The starting design is a 68-residue minibinder that lays two helices across its target, large ribosomal subunit protein uL6.

Target sequence: MSRIGKLPIAIPSGVEVKVGTEAVEVKGPKGVLVTPTHTELNYAVEDGHVVITRATETRTARAQHGLRRTLLANCIQGVTKGFSKTLEVIGVGYKVAVKGNLVELAVGFSHPVIMEMPEGVEAKVEGQKLTISGTSKEVVGEIAARIRRVRKPEPYKGKGIKYDNEQIRRKAGKSGGK

Starting design: DDDEEERAARLRRMVRRYEARIDELLEELDAAEEEEDGGDDGEEIEAIEEELDRTIAREYYYFQRLYQ

This is the structural model for those sequences.
Amino acid sequence: MSRIGKLPIAIPSGVEVKVGTEAVEVKGPKGVLVTPTHTELNYAVEDGHVVITRATETRTARAQHGLRRTLLANCIQGVTKGFSKTLEVIGVGYKVAVKGNLVELAVGFSHPVIMEMPEGVEAKVEGQKLTISGTSKEVVGEIAARIRRVRKPEPYKGKGIKYDNEQIRRKAGKSGGK
Amino acid sequence: DDDEEERAARLRRMVRRYEARIDELLEELDAAEEEEDGGDDGEEIEAIEEELDRTIAREYYYFQRLYQ
Repeated sequence: MSRIGKLPIAIPSGVEVKVGTEAVEVKGPKGVLVTPTHTELNYAVEDGHVVITRATETRTARAQHGLRRTLLANCIQGVTKGFSKTLEVIGVGYKVAVKGNLVELAVGFSHPVIMEMPEGVEAKVEGQKLTISGTSKEVVGEIAARIRRVRKPEPYKGKGIKYDNEQIRRKAGKSGGK
Repeated sequence: DDDEEERAARLRRMVRRYEARIDELLEELDAAEEEEDGGDDGEEIEAIEEELDRTIAREYYYFQRLYQ
């Protein structure tokens, strides 16, 4: 984390980065994202790159430096290429549907679970696969995780909601693949 | 409007709380990484990273609403 923070971040064509006091605004073909700044870091745009430097030499500043560089790079990729996560709903009688910005899950409860997608996040259903997409990697990831937690895959038959590439095992409660 | 200002103040307080939590988690991660140089505590690191990811996403949720 901290080693990555020293590297300049290239600004691709079609992307505009505006450094403010509390936020960095990143504008690109797919939309606009804002990411918070940190008081112990300095942000600058120089020669087609964003450079983040430490204002202090504290442990907090060093750790934040790597994190904030990663978050800013994610914003740039998000407004250019976007991010998505695909989930698969497995189980007899289990269903997934999308109505506007609402995701509806029929996964064995006495009532369907309805989740509203936040602004900037899209949901698409194809069969038993649900794809969550948007510009923010962090928000897309969290929304996908919330959906999976509605009915985690059970270890024996794999019934539940899983990530598309997830391996289901009897001891799947702890994923080593982080 | 006074109602918007009060809402913005609440949102800013939430963002600051998540920022403080992120700082704590980064310190925990740094400490755990130092210990792991000589051990196999990868599970502790993974748990801290997972909590960090959730905290960042929640902060972004509130932060985006502050700037809409």

Every structure and binding outcome here is a computed prediction, with nothing measured at the bench.

On binder helix 1, E19 and D30 form salt bridges with target R68 and R59 respectively, D23 hydrogen-bonds to target Q64, and L26 rests against target A63 and Q64. On helix 2, I56 meets target L67, L71 and E138, and A57 meets target E142. Farther along, the binder's aromatic Y60, F63 and Y67 lie over the target's strands. Each trial is compared with the reference, the best design so far.

## Trial 1: position 26

Checked in silico, L to Y at position 26 looks like a large downgrade. The leucine fits against target A63 and Q64, and with tyrosine the binder cannot be placed reliably. The ring is probably a poor shape for this spot on the target helix.

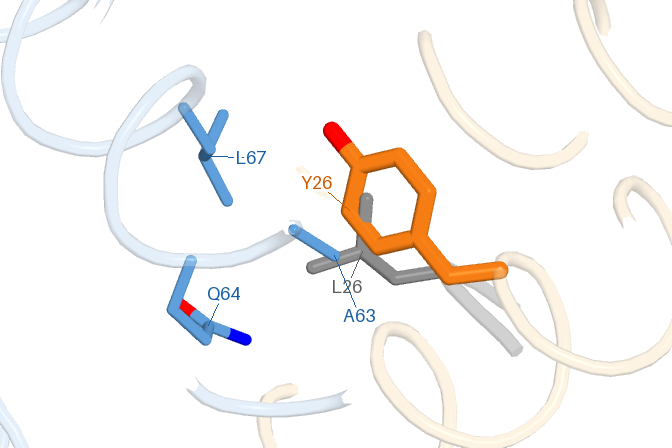
L to Y at position 26 beside target A63, Q64 and L67, with the old side chain gray, the new one orange and target residues blue. In every panel, a dashed line is a polar contact in that particular model; some don't hold up in repeat predictions, and the text doesn't count them.

## Trial 2: positions 17, 63 and 67

With R to K at position 17, F to A at 63 and Y to H at 67, the binder is predicted to underperform the reference. The pose shifts, and neither A63 nor H67 keeps the old contacts around the target's strands. Position 17 has no lasting contact either way. No single substitution can be blamed.

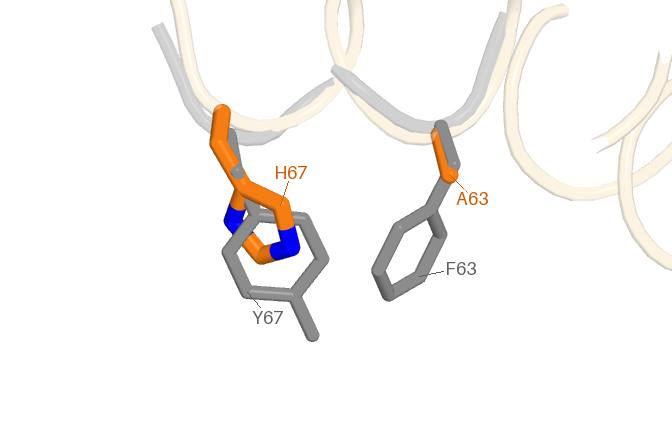
F to A at position 63 and Y to H at 67, with the old binder superposed on the new pose.

## Trial 3: positions 46, 57 and 59

Should the binder carry E to L at position 46, A to H at 57 and E to K at 59, its predicted affinity falls. Position 46 stays off the interface. H57 reaches beyond target E142 to E138 and G141, but I56 loses target L71 and E138. K59 also puts a positive charge near target R68, so repulsion and disturbed packing may both contribute.

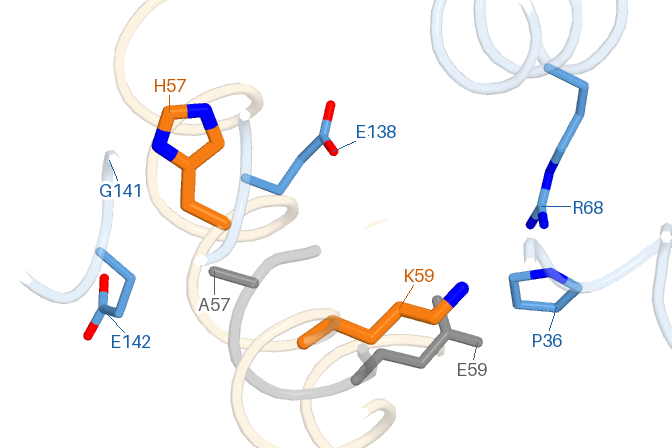
A to H at position 57 and E to K at 59, with target P36, R68, E138, G141 and E142.

## Trial 4: positions 19, 26 and 46

In silico, E to S at position 19, L to H at 26 and E to Y at 46 look like a major step down. No trustworthy pose emerges. Removing the acid that pairs with target R68 and replacing the leucine against target A63 are both plausible causes.

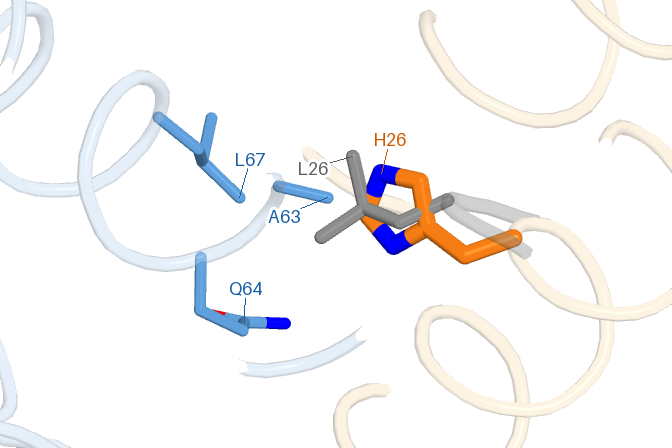
L to H at position 26, with target A63, Q64 and L67.

## Trial 5: positions 26, 46 and 68

As long as L to N at position 26, E to D at 46 and Q to R at 68 are included, the binder is expected to trail the reference badly. Its placement becomes uncertain. Of the replaced residues, only L26 has steady target contacts, so suspicion falls on trading its hydrocarbon for a polar amide.

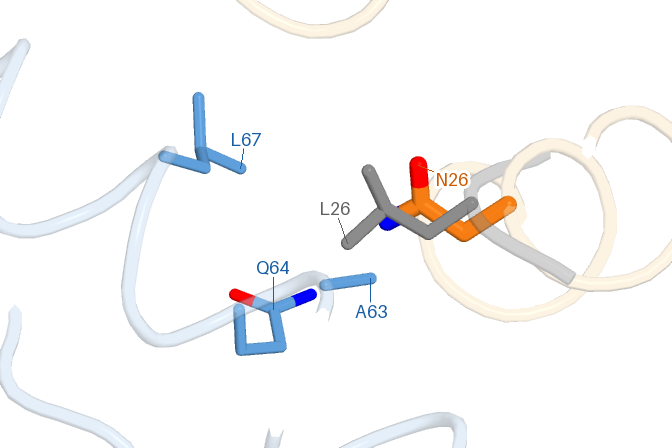
L to N at position 26, with target A63, Q64 and L67.

## Trial 6: position 59

Given E to M at position 59, the binder's predicted affinity rises. The glutamate only grazes target P36 and R68, whereas methionine settles against P36. A flexible, nonpolar chain seems to suit the proline ring, even though I56 loses touch with target L71. This design becomes the reference.

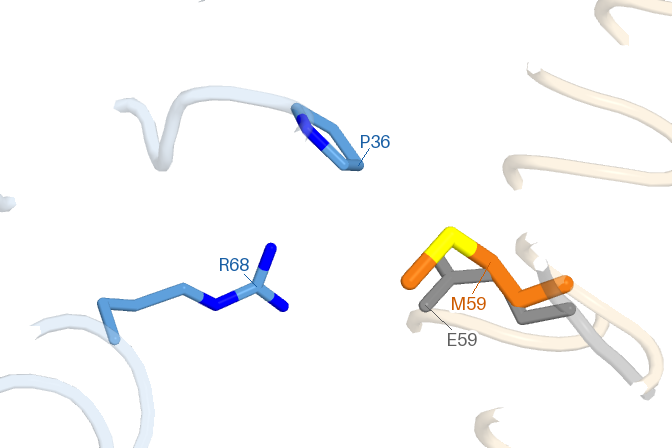
E to M at position 59, with target P36 and R68.

## Trial 7: positions 19, 23 and 50

Modelled together, E to D at position 19, D to E at 23 and E to Q at 50 look like a downgrade. D19 keeps the salt bridge to target R68, E23 hydrogen-bonds to target H38 as well as Q64, and position 50 remains uninvolved. These local contacts don't explain the decline. The cost may lie on helix 2, where R54 leaves target E142 and I56 trades target E138 for L71.

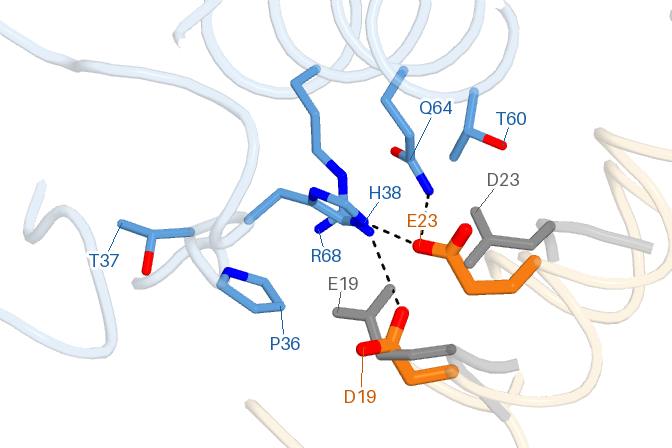
E to D at position 19 and D to E at 23, with target H38, Q64 and R68.

## Trial 8: position 56

With I to K at position 56, the binder is predicted to fall far short of the reference. Isoleucine sits against target L67 and E138, and lysine leaves no convincing pose. One might expect it to pair with that glutamate, but burying a charge beside the target's leucine probably costs too much.

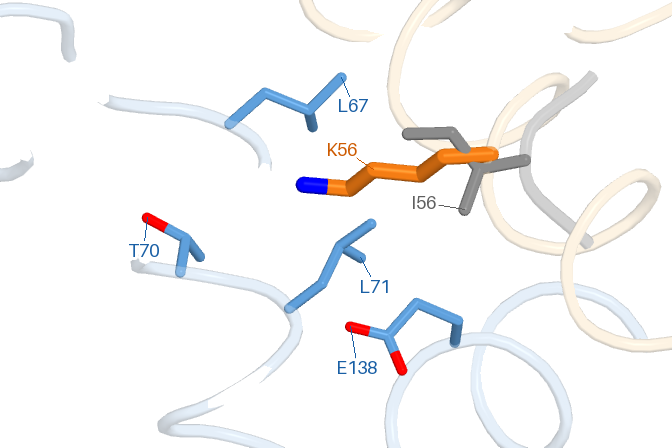
I to K at position 56, with target L67, T70, L71 and E138.

## Trial 9: position 63

Should the binder carry F to L at position 63, its computed affinity holds about steady. Leucine keeps target V34, T35 and P36 but lets go of A23. Among other shifts, E34 gains a salt bridge to target R59 while Y67 loses its hydrogen bond to target E22. Gains and losses seem to cancel, and the reference stays.

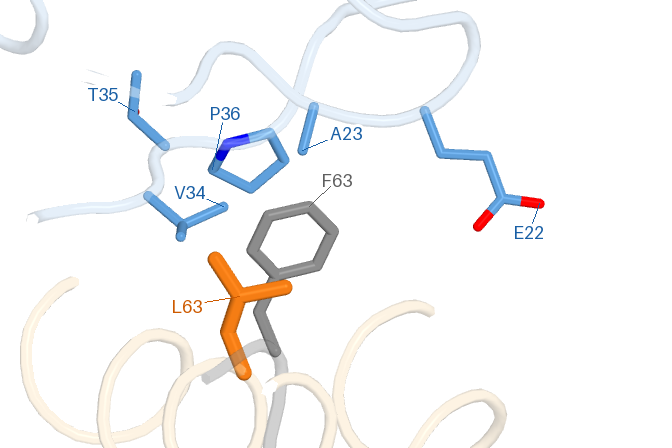
F to L at position 63, with target A23, V34, T35 and P36.

## Trial 10: positions 22, 27 and 54

Checked in silico, I to A at position 22, E to K at 27 and R to W at 54 look like a severe downgrade. In the reference, I22 brushes target Q64 and L67, E27 brushes target T60, and R54 lies against target E142, near the like-charged R149. The variant has no dependable pose, so the cause is unresolved.

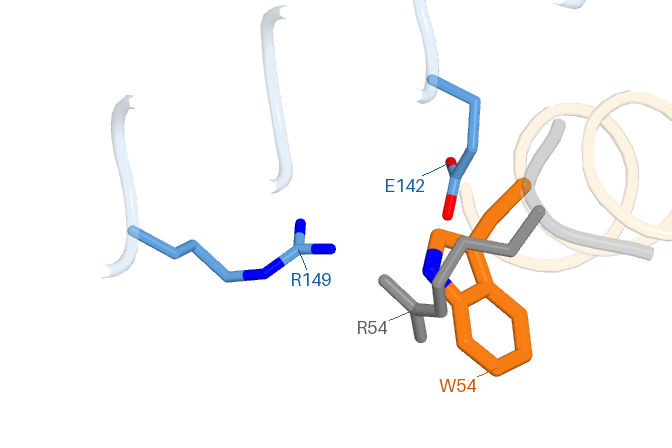
R to W at position 54, with target E142 and R149.

## Trial 11: positions 26, 60 and 67

As long as it has L to I at position 26, Y to L at 60 and Y to D at 67, the binder is expected to underperform the reference. I26 keeps target A63 but loses Q64. L60 and D67 retain some packing but lack the tyrosines' hydrogen bonds to target T35 and E22 respectively. Any of these losses could matter.

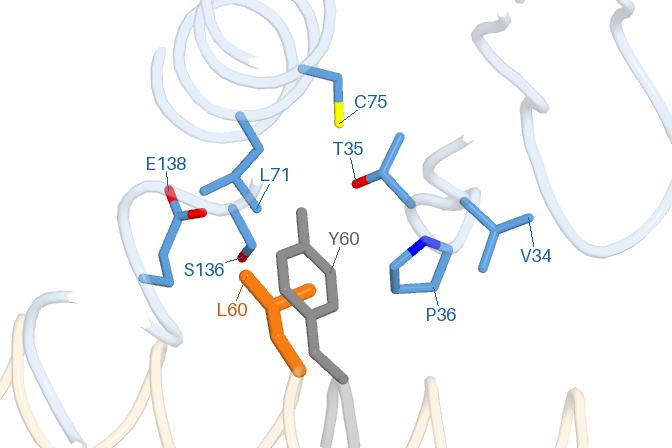
Y to L at position 60, with target T35, P36, L71 and E138.

## Trial 12: position 63

Given F to Y at position 63, predicted affinity drops sharply. Phenylalanine lies against target A23, V34, T35 and P36, and adding just a hydroxyl leaves the binder without a credible placement. Perhaps there is no room for it, or it would be buried without a partner.

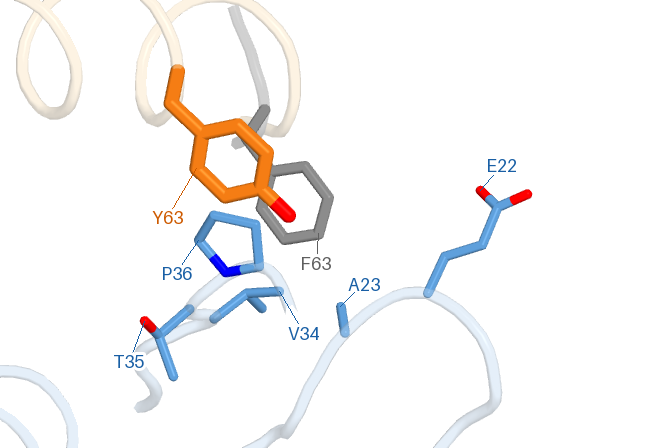
F to Y at position 63, with target A23, V34, T35 and P36.

## Trial 13: position 63

Modelled alone, F to A at position 63 looks like an upgrade. Alanine touches only target P36, but D23 gains a hydrogen bond to target H38 and Y67 now leans on target E22. A small side chain may let the neighbours seat better, consistent with leucine being neutral and tyrosine costly. The decline in trial 2 therefore probably reflects the accompanying substitutions or the earlier background. The new reference carries M59 and A63.

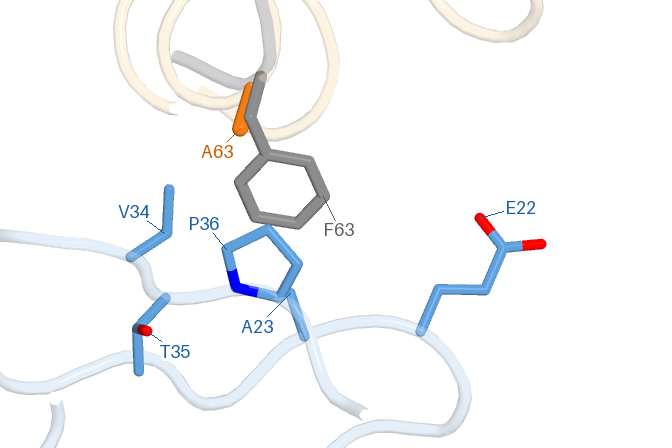
F to A at position 63, with target E22, A23, V34, T35 and P36.

## Trial 14: positions 30, 60 and 64

With D to L at position 30, Y to M at 60 and Q to N at 64, the binder is predicted to outbind the reference. L30 replaces the salt bridge to target R59 with packing. M60 stays against target T35 and E138, giving up the T35 hydrogen bond and contact with P36 and L71. N64 keeps the hydrogen bond to the backbone of target V34 and adds contact with L33.

Elsewhere, E27 gains a hydrogen bond to target T60, and M59 reaches target R68. A better overall fit may outweigh the lost polar bonds, though credit belongs to the set. All three substitutions enter the reference.

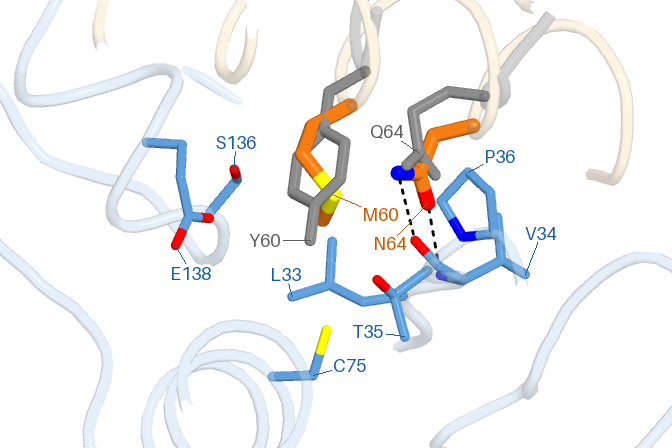
Y to M at position 60 and Q to N at 64, with target L33, V34, T35 and E138.

## Trial 15: position 31

Should the binder carry A to D at position 31, its predicted affinity stays about level. Alanine has no lasting contact, while aspartate forms a salt bridge with target R59. The pairing may only repay the cost of shedding water. The reference is unchanged.

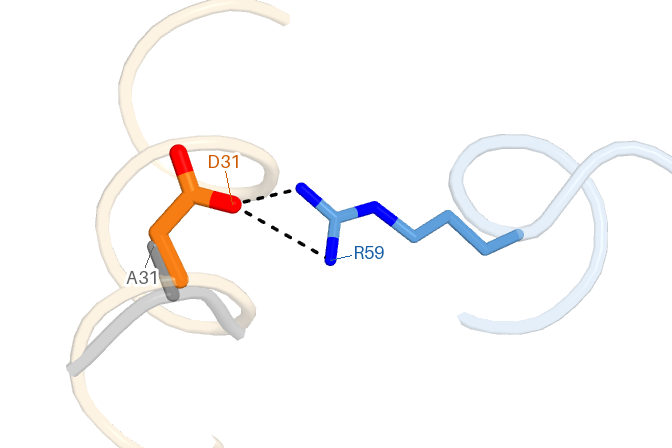
A to D at position 31, with target R59.

## What the target wants

The best design comes from trial 14 and is predicted to bind far better than the start, with a confidently modelled interface. Its new residues are L30, M59, M60, A63 and N64.

Final design: DDDEEERAARLRRMVRRYEARIDELLEELLAAEEEEDGGDDGEEIEAIEEELDRTIARMMYYANRLYQ

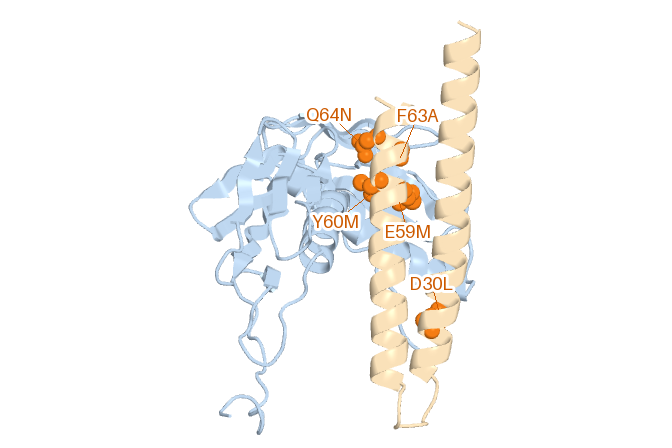
The final complex, with the target pale blue, the binder pale orange and side chains that differ from the start as orange spheres.

The predictions favor aliphatic anchors on both binder helices: L26 against target A63 and Q64, and I56 against target L67, L71 and E138. Along helix 1, the best design retains acids, with E19 pairing with target R68, E34 with target R59, and D23 and E27 supplying hydrogen bonds.

Over target P36, the predictions prefer flexible, nonpolar methionine at binder position 59 and small alanine at 63. L30, M60 and N64 are supported only as a group. Y67, bonded to target E22, seems worth keeping, although it is never replaced alone.

The clearest things to avoid in the binder are tyrosine at 26 or 63 and lysine at 56, with polar residues at 26 also suspect. An extra salt bridge from position 31 brings no clear predicted gain, suggesting that side chains of the right size and polarity matter more here than added contacts.